A minibinder against an Asp23 family protein from Pseudonocardia

The target, an Asp23 family protein from Pseudonocardia or possibly one domain of it, has the sequence: MNDIDVTDMNDTDIPVPPESGSCADTTHQAAAAVAAAVRACPLVAGLHPGDRDHTRTDHPDRDPVLGVRLDAGTVVVGVVGYHPTRVEDLARAVRRAVRGLHPDADVTVCVEDMLPTGPEPQ

The starting design is a 66-residue minibinder: PPEMVKLKRRGKVLEIPANWDVIATIEKRKDGKIMRIYRNSKGNIIAYFLYDPKTDETEAHWVMRQ

Structure prediction before any mutation:
Amino acid sequence: MNDIDVTDMNDTDIPVPPESGSCADTTHQAAAAVAAAVRACPLVAGLHPGDRDHTRTDHPDRDPVLGVRLDAGTVVVGVVGYHPTRVEDLARAVRRAVRGLHPDADVTVCVEDMLPTGPEPQ
Amino acid sequence: PPEMVKLKRRGKVLEIPANWDVIATIEKRKDGKIMRIYRNSKGNIIAYFLYDPKTDETEAHWVMRQ
């Protein structure tokens, strides 16, 4: 005896492909937006996934977003800064960029590396 | 509680409040070791990473807790 329950669905035969509505796609797109906003900060030289490559957002079909991880209400961002720099200015800029997209996010800023600010007096 | 910043180098972590007035610099010592130094506005070293290229090892050191 077969139970046939889900035969009264709508007329369109194909649901929206999971690609556009999947958790992996949505998460990857959100991470990419964060990465773009953080990259736009003048104090940020680049994004960085950390020494063990854990600060990243993976996708089965797309390149990973390096330097951004989304953990249920927390956004972890790994950055490369410049030296000399004020750490508070760098951290504030990154948090502001993230909170521009996710106003209630708890933001963890990881400063992974630092580059010279251009002509460096040595 | 104040927001924190994780300062990371080669698997070592120093965590400071984001509102501390701290300037990050890098210096090379005469023995070839490389310091990543965090100084307060008075120029006093708060903390630093010390990298030894001969051993590829990194140490994290607090000097002053604020």

The site centres on a target strand running from Thr108 to Val111 and on to Glu112, Asp113 and Met114. Beside it, the stretch from His83 to Arg86 leads into a helix bearing Val87, Glu88, Ala91, Arg95 and Arg99. The binder's first strand pairs with the target strand through backbone hydrogen bonds, while binder Val22 and Ala24 bond to the backbone of target Val87 and Thr85. Every structure and outcome described here is computed, and none has been measured. Each step makes one replacement in the incumbent, the best design so far, and is judged against it.

The first step, K8A, is predicted to be tolerated, with no real change in rank. Binder Lys8, in the loop after the first strand, lies against target Cys110 and Glu112 and forms a salt bridge with the latter. Alanine keeps the backbone hydrogen bond to Val111 and still touches Glu112, but gives up the bridge and the Cys110 contact. The backbone bond from binder Gly11 to target Asp51 also goes. These losses apparently cost little overall, and the incumbent stays.

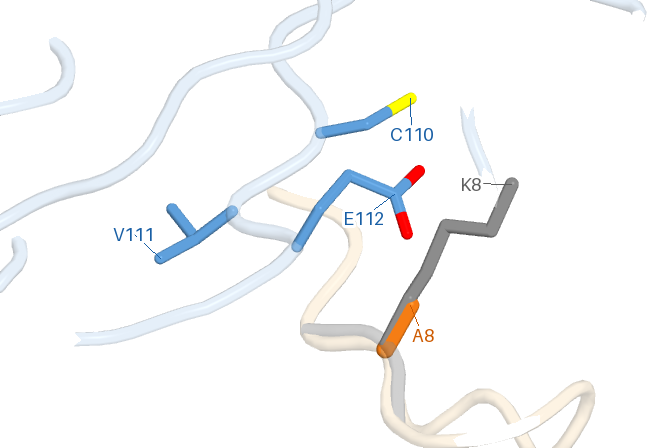
K8A beside target Cys110, Val111 and Glu112, with the old side chain gray, the new one orange and the target's residues blue. The close-ups each come from a single predicted structure, whose polar contacts are dashed; the discussion ignores those that don't recur across predictions.

R10F, further along that loop, comes out level in the prediction. Binder Arg10 only grazes target Asp51, and phenylalanine does the same. A position so loosely engaged probably has little use for either a charge or a ring, and the replacement is not kept.

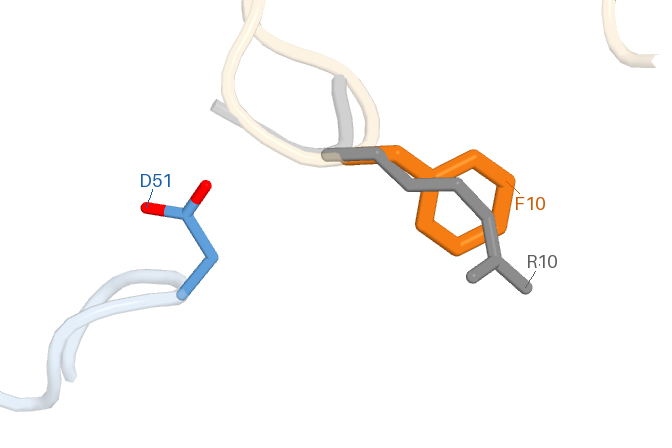
R10F with target Asp51.

With R36F, in the binder's fourth strand, the design is about as likely to bind as before, by the model. Arg36 forms a salt bridge with target Asp113 and rests against Met114. Phenylalanine makes no lasting contact with the target, and binder Ala24 loses touch with Met114 too. The unchanged rank suggests that the arginine contributes little on balance. The incumbent is retained.

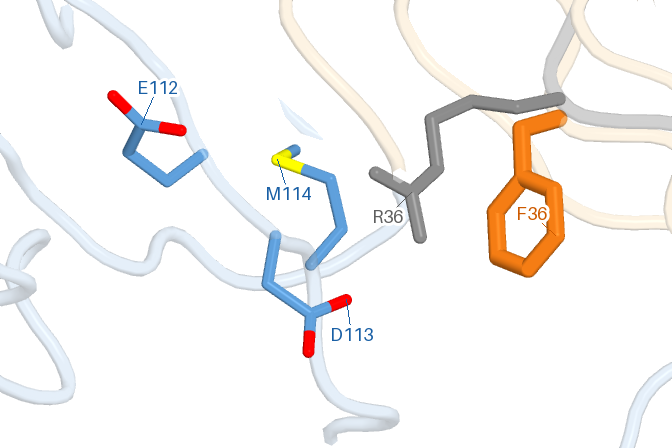
R36F with target Glu112, Asp113 and Met114.

R36H, at the same position, is predicted to be advantageous. Histidine also forfeits the bridge to target Asp113, but it stays against Met114. In the binder's third strand, Ile26 now reaches Met114 and Thr25 meets target Pro84, although binder Tyr38 parts from target Val87. A plausible reading is that a compact ring lets the third strand settle against the target while preserving the methionine contact that phenylalanine loses. This design becomes the incumbent.

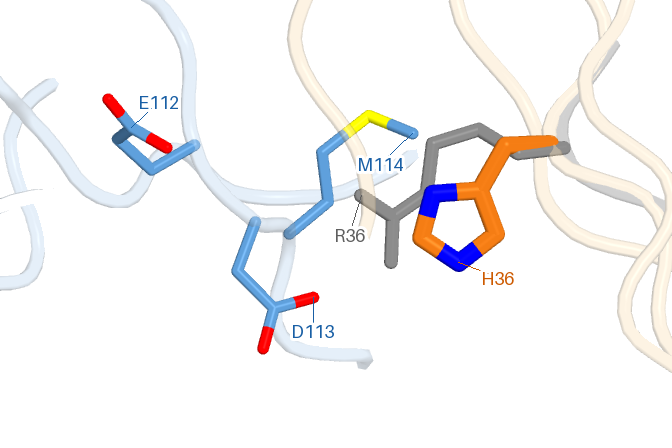
R36H with target Glu112, Asp113 and Met114.

Next comes I26H, which falls far behind in the prediction. Binder Ile26 fits against both His83 and Met114 of the target. Histidine merely brushes His83 and Gln122, and the contact between binder Thr25 and target Pro84 disappears. A branched hydrocarbon is well suited to lie between a ring and a methionine, and the flat, polar replacement seems unable to fill that space. Ile26 stays.

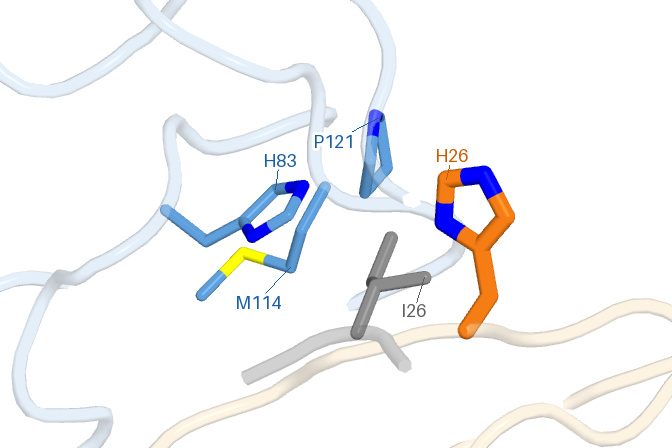
I26H with target His83, Met114 and Pro121.

K8A is now tried in the design carrying His36, and it ranks higher. The local changes repeat those seen earlier: the bond to target Val111 and a contact with Glu112 survive, while the salt bridge, the Cys110 contact and binder Gly11's bond to Asp51 are lost. Elsewhere, binder Tyr38 returns to target Val87 as binder Ile16 leaves it. These contacts do not clearly explain the gain, but the two results together suggest that a replacement's value depends on the sequence around it. Ala8 is carried forward.

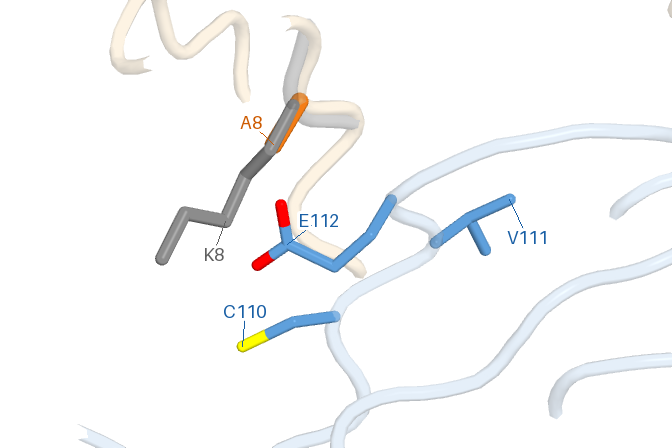
K8A in the His36 design, with target Cys110, Val111 and Glu112.

E3Q, near the binder's amino terminus, is predicted to be damaging. Glu3 lies along target Arg95 and forms salt bridges with both Arg95 and Arg99. Glutamine keeps the contact with Arg95 and hydrogen-bonds to it, but has no charge to offer either arginine. Binder Val5 also loses target Ala91 and Val109, though binder Ile16 regains Val87. Since the two side chains are nearly the same shape, the charge is probably what matters, perhaps by holding the start of the first strand in place. The glutamate is retained.

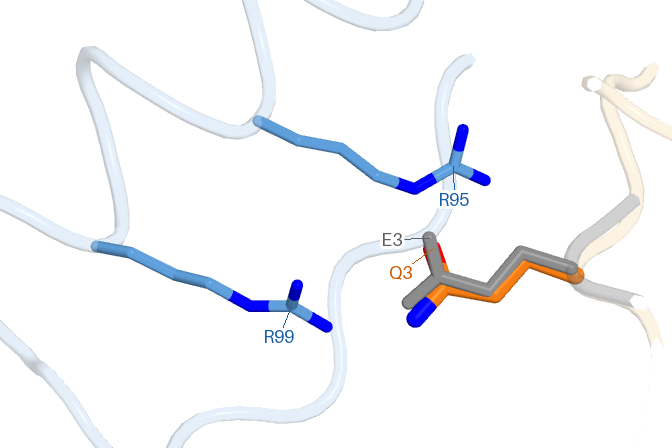
E3Q with target Arg95 and Arg99.

M64L, near the other end of the binder, leaves the predicted ranking essentially unchanged. Neither methionine nor leucine holds a steady contact with the target. Such a result is unsurprising for an exchange of similar nonpolar residues away from the interface, and Met64 remains.

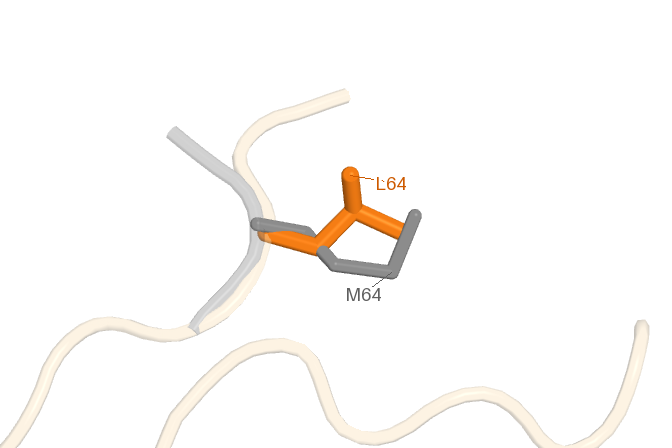
M64L, with no target residue close enough to be drawn.

K6N makes the design less likely to bind, by the model. Binder Lys6 sits in the first strand, where its backbone bonds to target Val109 and Val111 and its side chain lies across Thr108 and Cys110. Asparagine preserves the backbone bonds and the Cys110 contact but no longer reaches Thr108, and binder Ala24 loses target Met114. The lysine may serve chiefly through its long hydrocarbon stem. Asparagine is also generally less at home in a strand. The incumbent stands.

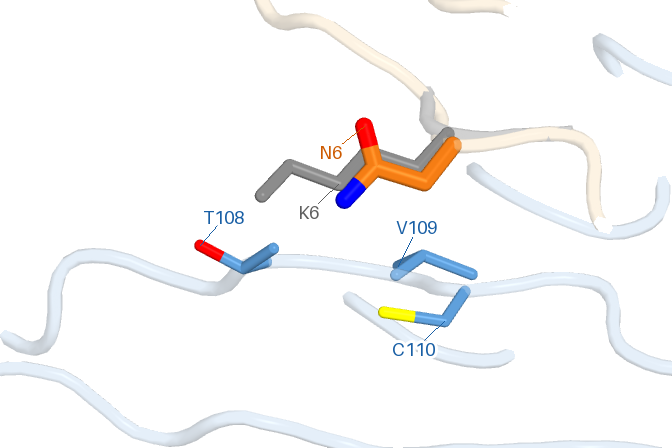
K6N with target Thr108, Val109 and Cys110.

F49H, in the binder's fifth strand, comes out ahead in the prediction. Neither residue makes a stable contact with the target. The differences lie elsewhere: binder Leu7 gains target Val87, binder Tyr38 loses it, and binder Ala8 no longer touches target Glu112. The effect is presumably indirect, perhaps a shift in the binder's own packing, and the contacts leave its cause open. His49 joins the incumbent.

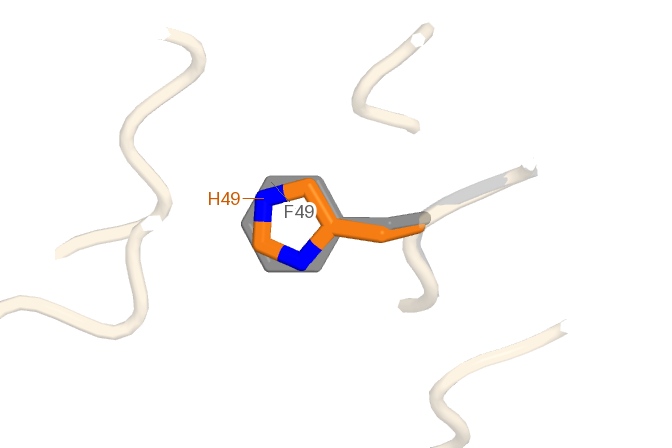
F49H, with no target residue close enough to be drawn.

The following step, L7I, ranks far lower in the prediction. Binder Leu7, in the first strand, nestles against target Val87 and Val111, and isoleucine touches the same residues, so the contacts alone do not account for the drop. Isoleucine branches closer to the backbone than leucine does, and it may fit poorly between the valines or disturb the strand pairing on either side. Even an isomer can be a drastic replacement. Leu7 is kept.

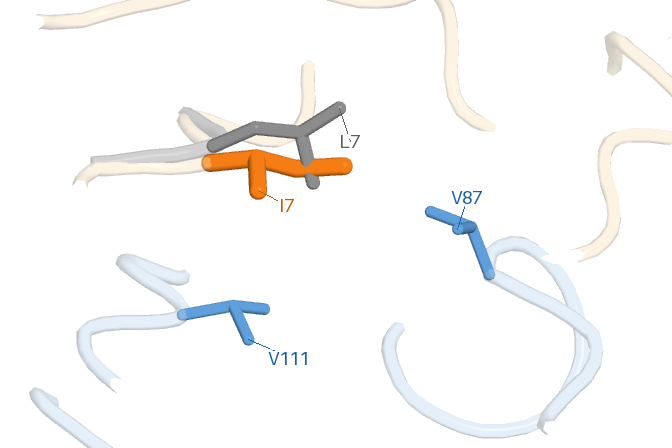
L7I with target Val87 and Val111.

D21S, in the loop before the binder's third strand, is predicted to be tolerated. Asp21 forms a salt bridge with target Arg86. Serine instead hydrogen-bonds to target Glu88, and the backbone of binder Val22 gains a bond to Glu88 as well. One set of polar interactions appears to substitute for the other, and with no clear gain the incumbent is unchanged.

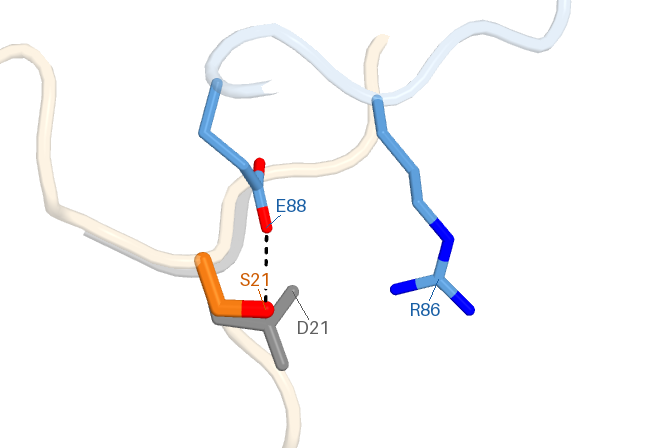
D21S with target Arg86 and Glu88.

Nearby, N19D comes out neither ahead nor behind in the prediction. Binder Asn19 is only just within reach of target Glu88, as is the aspartate. Like charges might be expected to repel, but the approach is probably too slight for that to matter. The replacement is not adopted.

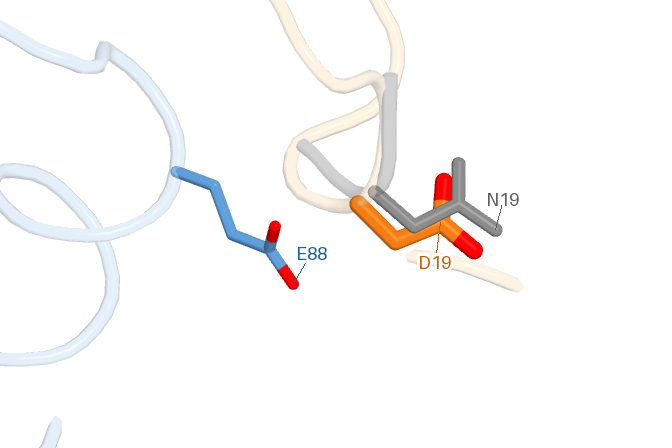
N19D with target Glu88.

For I23Y, in the binder's third strand, the predicted effect is damaging. Isoleucine and tyrosine both lie against target Arg86, and binder Ala8 regains Glu112, so no lost contact explains the result. Position 23 sits between Val22 and Ala24, whose backbones bond to the target, and a bulky ring may unsettle that stretch. The incumbent keeps Ile23.

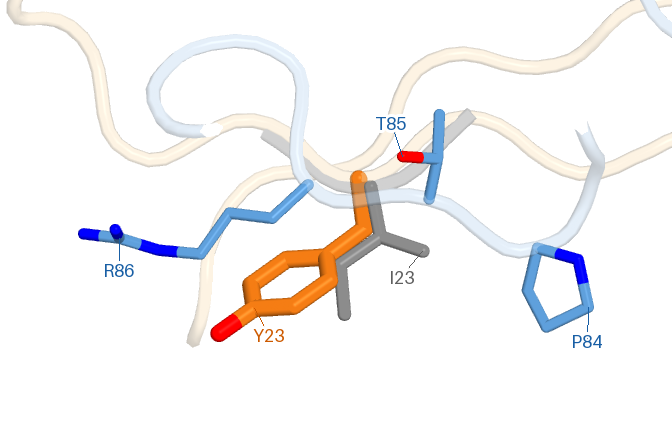
I23Y with target Pro84, Thr85 and Arg86.

R9Y, in the loop after the first strand, makes the design more likely to bind, by the model. Binder Arg9 forms a salt bridge with target Asp113, whereas tyrosine lies against that residue without a charge. A broad, fairly rigid ring may cover this surface at less cost than a flexible arginine, whose charge pairing has to compete with water. Tyr9 is carried forward.

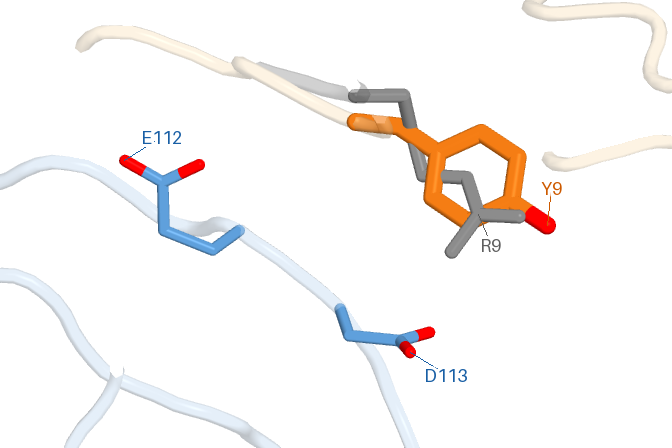
R9Y with target Glu112 and Asp113.

A8L, next door, comes out behind in the prediction. Binder Ala8 now engages the target only through its backbone bond to Val111. Leucine keeps that bond and adds contacts with Cys110 and Glu112, much like those of the original lysine but without the salt bridge. Since alanine matches or outranks both longer residues, covering this patch appears to bring no net benefit, and bulk may hinder the adjoining loop. The alanine stays.

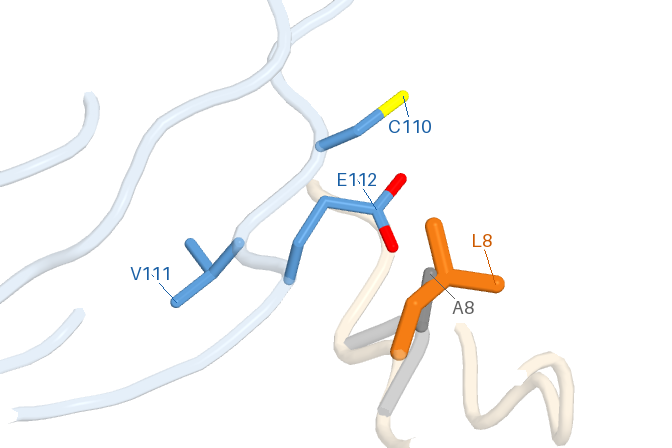
A8L with target Cys110, Val111 and Glu112.

The best design overall carries R36H, K8A, F49H and R9Y. It ranks far higher than the starting design, and its interface is predicted with confidence. Its sequence is: PPEMVKLAYRGKVLEIPANWDVIATIEKRKDGKIMHIYRNSKGNIIAYHLYDPKTDETEAHWVMRQ

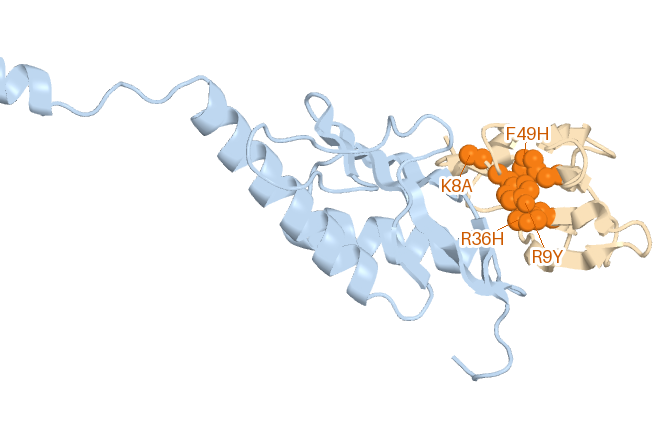
The whole final complex, with the target pale blue, the binder pale orange and the side chains that differ from the start shown as orange spheres.

The predictions favor a binder that pairs its backbone with the target at two places: binder positions 6 and 8 with target Val109 and Val111, and binder positions 22 and 24 with target Val87 and Thr85. Around that frame they favor closely fitted nonpolar side chains, with binder Val5, Leu7 and Val22 gathered on target Val87, and Leu7 also meeting Val111. At the other end, binder Ile26 lies against target His83 and Met114, with Ala24 and a compact His36 also on the methionine. Position 6 does better with a long side chain over Thr108 and Cys110, position 8 with a small one, and position 9 with tyrosine against Asp113. His49 is favored without touching the target.

The charge most clearly worth keeping, by the model, is binder Glu3 facing target Arg95 and Arg99, while the salt bridges to Arg86, Glu112 and Asp113 each appear dispensable. Positions 10, 19 and 64 are indifferent to the replacements tried. The predictions count most heavily against isoleucine at 7 and histidine at 26, and also against glutamine at 3, asparagine at 6, leucine at 8 and tyrosine at 23.